Interviewer: The target is a glyoxalase-like domain-containing protein from Butyricicoccus sp.

Target sequence: MTLSNIIALQTLESWQGFISKPADAILLGHNAAEIYFEEDDLDRFLVRLAAWPDIRYVHPLKKHRWGQRVVRFYDPDGHIIEVGENITTVVRRFLAGGMTVAQAAKRMDVPEAFIRSHREDAL

Starting nanobody, numbered sequentially rather than by an antibody scheme: QVQLVESGGGLVRTGGSLRLSCAASGSIASHLAMKWYRQAPGLQREWIATIAIDLENIYASSVEGRFTGSRENEETVYLYLNNLEPEDTAVYYCEVTNIDTADGYWGQGTQVTVSS

Designer: All structures and binding effects here are model predictions, not experimental findings.

Interviewer: The first round changes the binder's K to V at position 35 and L to Y at position 55. Is that tolerated without loss of affinity?

Designer: No, predicted affinity is lost. K35 in CDR1 hydrogen-bonds to the backbone of target A50 and W52, while L55 in CDR2 rests against target R48. Valine cannot make those bonds, a plausible cause, but the variant cannot be placed reliably. The starting design remains the incumbent, our best so far.

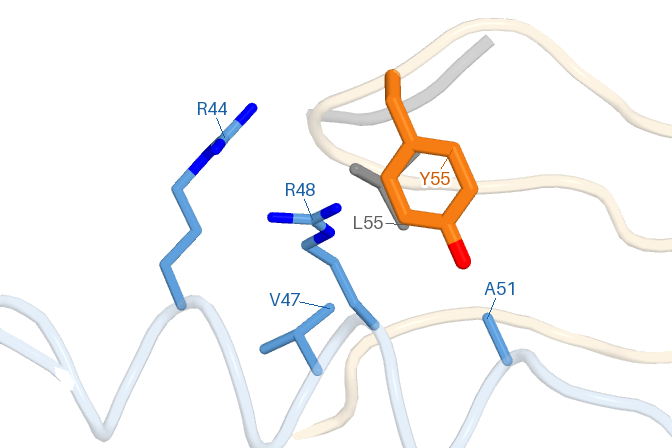
L to Y at position 55, overlaid on the earlier pose near target R48 and A51, with the old side chain gray, the new orange and target residues blue. Here and below, any dashes link polar atoms that lie close in one sampled model; the description keeps to bonds found in a majority of the models.

Interviewer: With T to F at position 97 and T to Y at position 101, is binding tighter or looser?

Designer: Looser, in the prediction. Both CDR3 threonines make only glancing contact, T97 with target A50 and Y57, T101 with target P60. Two aromatic rings may be too bulky here, though no dependable pose emerges to show it.

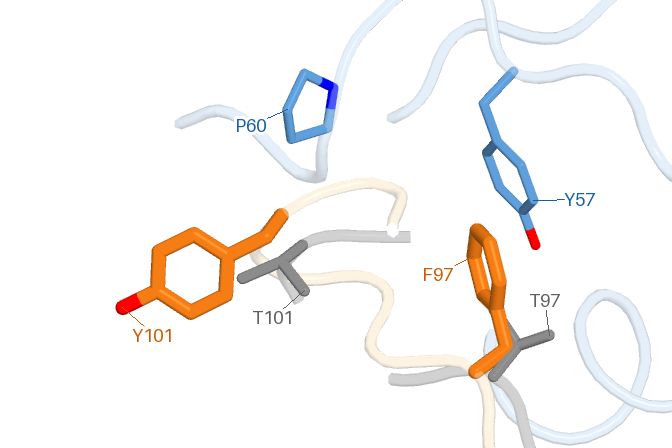
T to F at position 97 and T to Y at position 101, near target Y57 and P60.

Interviewer: Describe the effect of T to Y at position 50 and L to E at position 55.

Designer: Predicted affinity falls. T50 in CDR2 sits against target A51 and hydrogen-bonds to its backbone, a close fit that tyrosine may disrupt. Glutamate could in principle pair with target R48, but the variant's placement is uncertain.

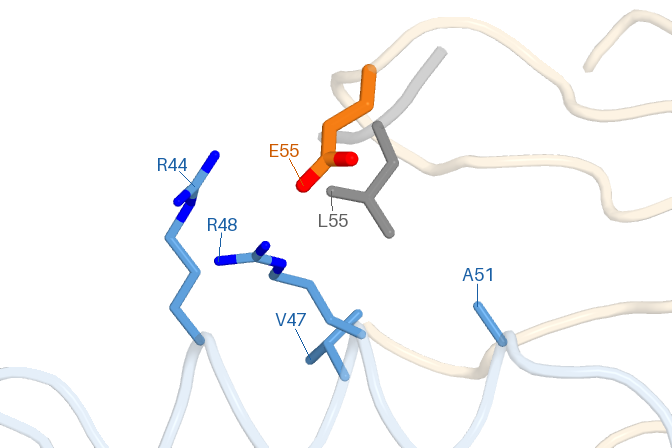
L to E at position 55, overlaid on the earlier pose near target R44 and R48.

Interviewer: Does L to F at position 55, with I to L at position 58, bind more tightly than the incumbent?

Designer: Yes, it is predicted to, and both edits carry forward. F55 keeps the contact with target R48 and adds A51. Binder residue 58, also in CDR2, goes from grazing target A51 to lying against W52. Broader nonpolar contact probably helps, though neither edit can be credited alone.

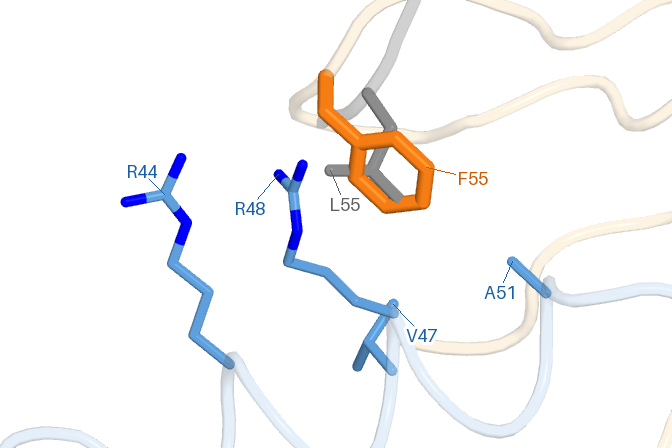
L to F at position 55, near target R48 and A51.

Interviewer: Is F to W at position 55, with I to M at position 99, deleterious?

Designer: Yes, severely, as modelled. F55 covers target R48 and A51, and I99 in CDR3 meets L46 and V47 on the same target helix. Tryptophan may be too large or methionine too flexible; the new contacts cannot be assigned.

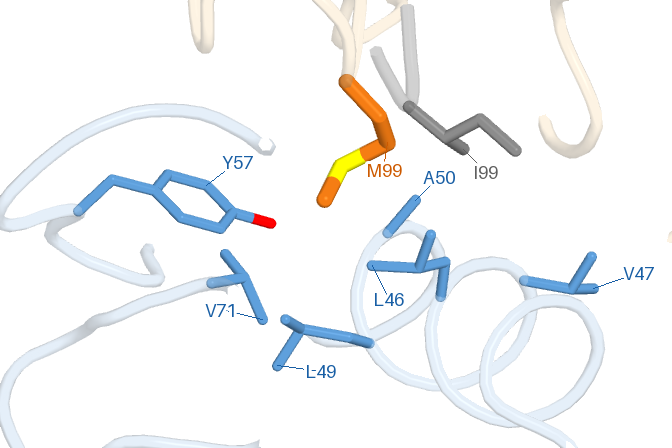
I to M at position 99, near target L46, V47 and A50.

Interviewer: Is D to I at position 54 tolerated alongside I to M at position 99?

Designer: No, much predicted affinity is lost, along with any reliable pose. Binder D54 in CDR2 only brushes target R44. Methionine appears in both of these large losses, which casts suspicion on it without isolating it.

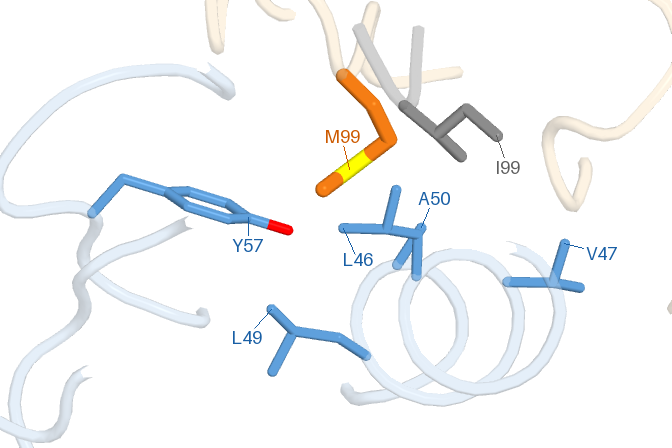
I to M at position 99, with target L46, V47 and Y57.

Interviewer: Do D to E at position 54 and I to Y at position 99 tighten or loosen binding?

Designer: They tighten predicted binding, giving a new incumbent. Binder E54 has no lasting target contact, while Y99 meets target L46 and V47 as isoleucine does. The ring may cover that hydrophobic patch better, but the contacts alone don't explain the gain.

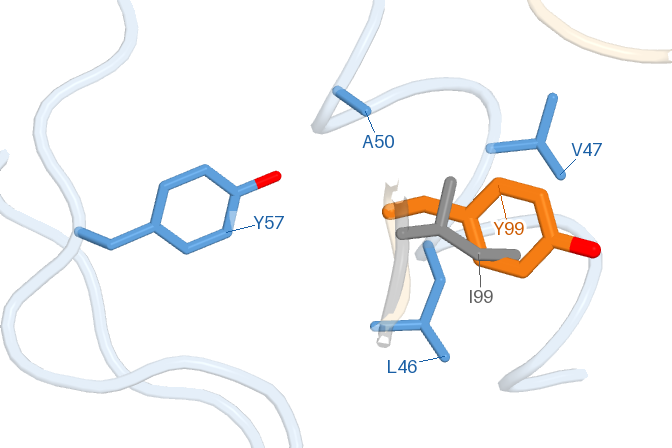
I to Y at position 99, near target L46 and V47.

Interviewer: What follows from T to R at position 50 and Y to D at position 99?

Designer: Predicted affinity falls steeply, and the binder has no convincing placement. Arginine probably crowds target A51, where threonine fits closely, and aspartate would bring a charge against nonpolar L46 and V47. Either could be responsible.

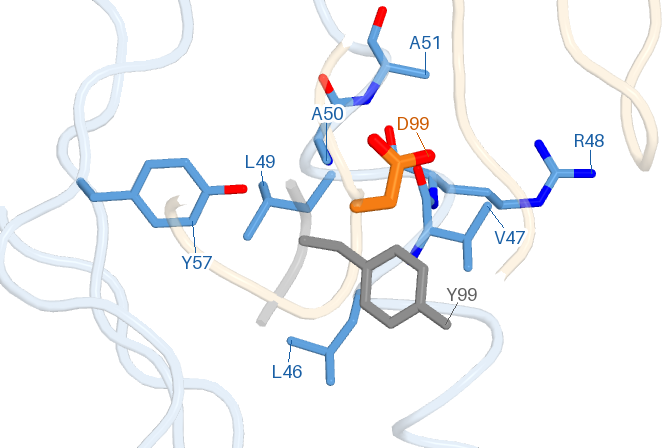
Y to D at position 99, overlaid on the earlier pose near target L46 and V47.

Interviewer: Does T to I at position 97, with Y to P at position 99, bind more tightly?

Designer: Yes, modelled binding is tighter, and this becomes the incumbent. I97 keeps threonine's contact with target A50 and adds Y57. P99 retains target L46 and V47 and adds A50, while binder D100 now leans on target L61. Isoleucine offers more nonpolar surface, and proline may hold CDR3 in a suitable shape.

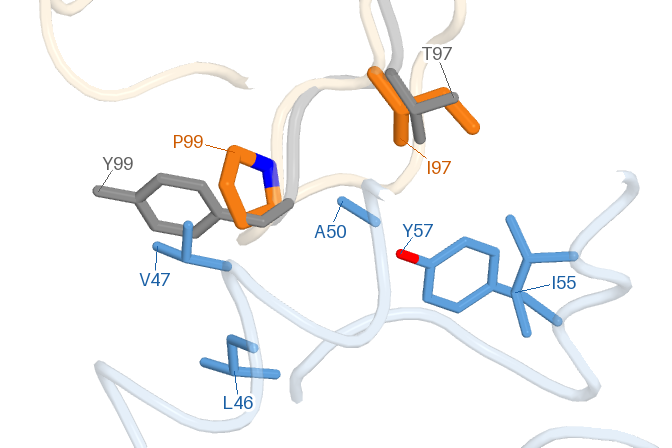
T to I at position 97 and Y to P at position 99, near target L46, V47, A50 and Y57.

Interviewer: Are I to Q at position 97 and T to G at position 101 deleterious?

Designer: Yes, strongly, in the prediction. Q97 reaches target I55 as well as A50 and Y57, and G101 skims Y57 and P60. But binder P99 loses target A50, and binder A102 loses target Y57 and P60. Glycine may loosen the loop, or a polar amide may suit this patch poorly. A contact gained locally can come with losses elsewhere.

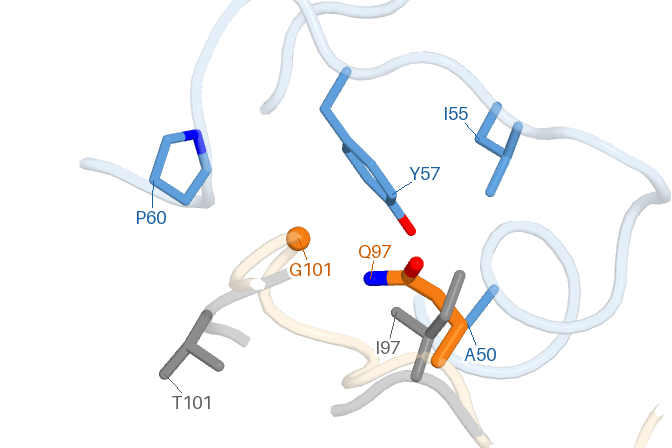
I to Q at position 97 and T to G at position 101, near target A50, I55, Y57 and P60.

Interviewer: Are E to D at position 54 and D to Q at position 100 tolerated?

Designer: Yes, with predicted affinity about unchanged, so the incumbent stays. Binder residue 54 gives up only a faint touch on target R44. Q100, like aspartate, rests on target L61 and shares a backbone-to-backbone hydrogen bond with it, which needs no particular side chain.

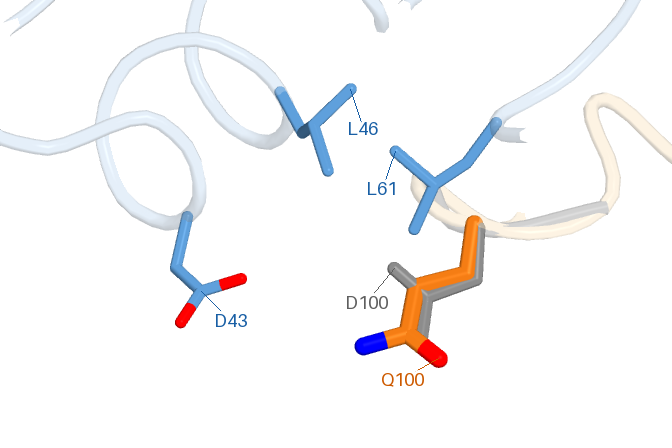
D to Q at position 100, near target D43, L46 and L61.

Interviewer: Is binding tighter or looser with K to Q at position 35 and T to N at position 101?

Designer: Far looser, as computed, with no trustworthy pose. K35 lies against target A51 while bonding to the backbone of A50 and W52. Glutamine is shorter and uncharged, so it may not replace lysine there, although the edit at 101 could contribute.

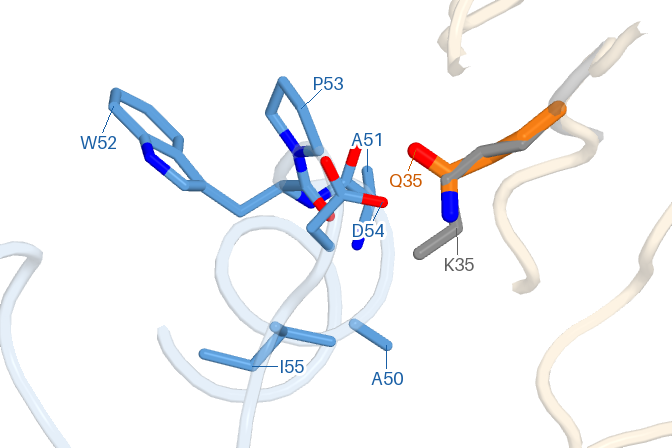
K to Q at position 35, overlaid on the earlier pose near target A50, A51 and W52.

Interviewer: Describe the effect of T to I at position 50 and D to I at position 100.

Designer: Predicted affinity holds steady, and neither edit is kept. Binder I50 gives up the hydrogen bond to target A51 but contacts both A51 and P53, perhaps an even trade. I100 preserves the packing and backbone bond with target L61.

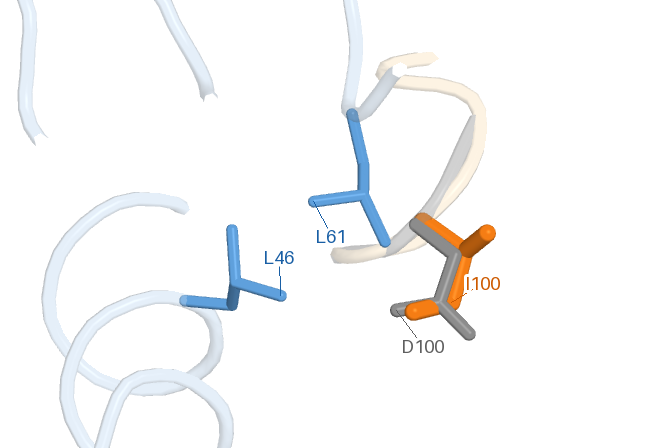
D to I at position 100, near target L46 and L61.

Interviewer: Does T to K at position 50, with A to P at position 102, bind more tightly?

Designer: No, predicted binding is much weaker, and the pose is unresolved. Lysine, like arginine, would put a long, charged chain beside target A51. Proline might also distort CDR3 where A102 meets target Y57 and P60.

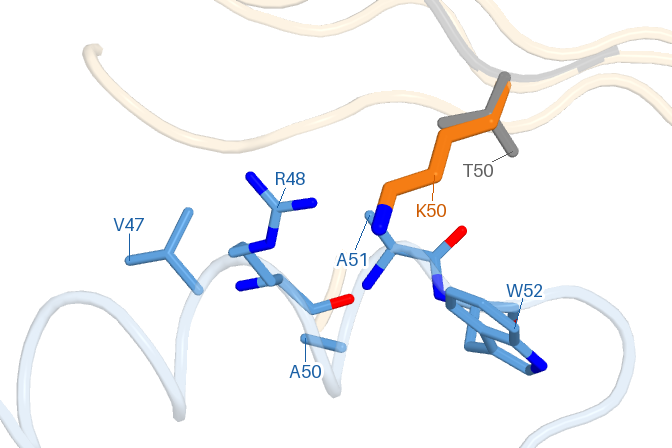
T to K at position 50, overlaid on the earlier pose near target A51 and W52.

Interviewer: Are K to L at position 35 and T to I at position 101 deleterious?

Designer: Yes, the predicted loss is large. Leucine's side chain cannot donate lysine's hydrogen bonds to target A50 and W52. That seems a likelier cause than altering T101, which hardly reaches target P60, but there is no firm pose to check.

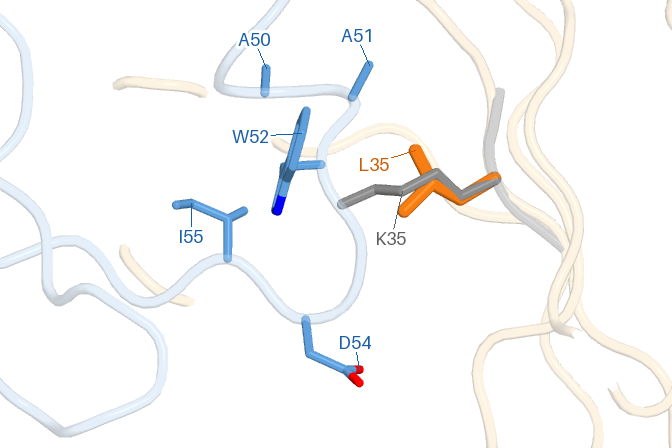
K to L at position 35, overlaid on the earlier pose near target A50 and W52.

Interviewer: Are I to T at position 97 and P to I at position 99 tolerated?

Designer: No, restoring these starting residues costs much predicted affinity. Residue 97 loses target Y57, and residue 99 loses target A50. Binder L32 gains target V47, but K35 no longer rests on target A51, and binder Y37 and D100 lose their bonds to the backbone of target D54 and L61, respectively. The I97 and P99 pair appears to help seat the whole binder.

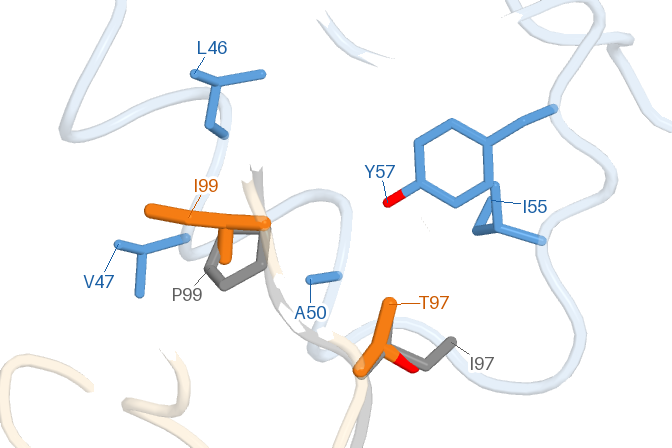
I to T at position 97 and P to I at position 99, near target L46, V47, A50 and Y57.

Interviewer: Do K to N at position 35 and T to Y at position 50 tighten or loosen binding?

Designer: They loosen predicted binding greatly, so the incumbent stands. Both original side chains hydrogen-bond to the target backbone between A50 and W52. Asparagine is probably too short and tyrosine too bulky, though the new arrangement is uncertain.

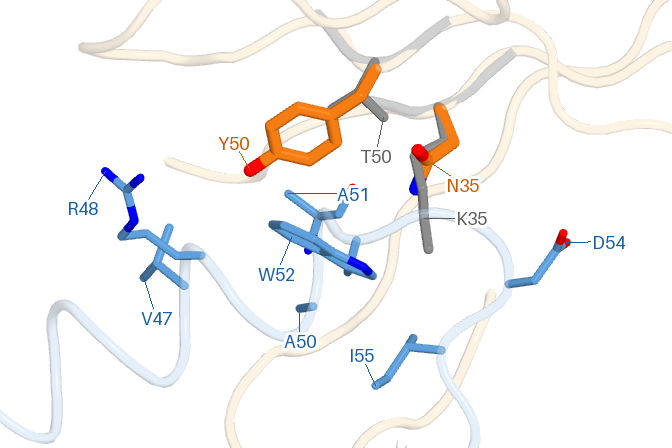
K to N at position 35 and T to Y at position 50, overlaid on the earlier pose near target A50, A51 and W52.

Interviewer: Which design is best overall?

Designer: The one from round nine, carrying E54, F55, L58, I97 and P99. It is predicted to bind far better than the start, with moderate confidence in its interface.

Final sequence: QVQLVESGGGLVRTGGSLRLSCAASGSIASHLAMKWYRQAPGLQREWIATIAIEFENLYASSVEGRFTGSRENEETVYLYLNNLEPEDTAVYYCEVINPDTADGYWGQGTQVTVSS

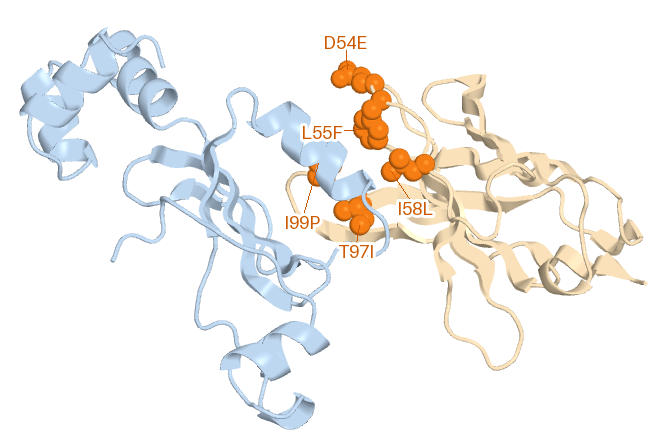
The final complex, with the target pale blue, the binder pale orange and side chains that differ from the start as orange spheres.

Interviewer: What does this target want from a binder?

Designer: The predictions favor nonpolar contact along its helix and the following loop, with hydrogen bonds to its backbone. Binder K35 bonds to target A50 and W52, and binder A33 meets A51. From the framework, Y37 bonds to target D54 and W47 rests on P53. Phenylalanine at 55 suits target R48 and A51. Isoleucine at 97 with proline at 99 covers target L46, V47, A50 and Y57, and the small A102 meets Y57 and P60. Binder position 50 accepts compact threonine or isoleucine, while 100 allows varied side chains beside target L61.

The predictions disfavor replacing K35, long charged or aromatic residues at 50, and tyrosine, tryptophan or glutamate at 55. The same goes for phenylalanine or glutamine at 97, methionine or aspartate at 99, proline at 102, and every tried replacement of T101. These edits all come in pairs, so each individual warning remains an inference.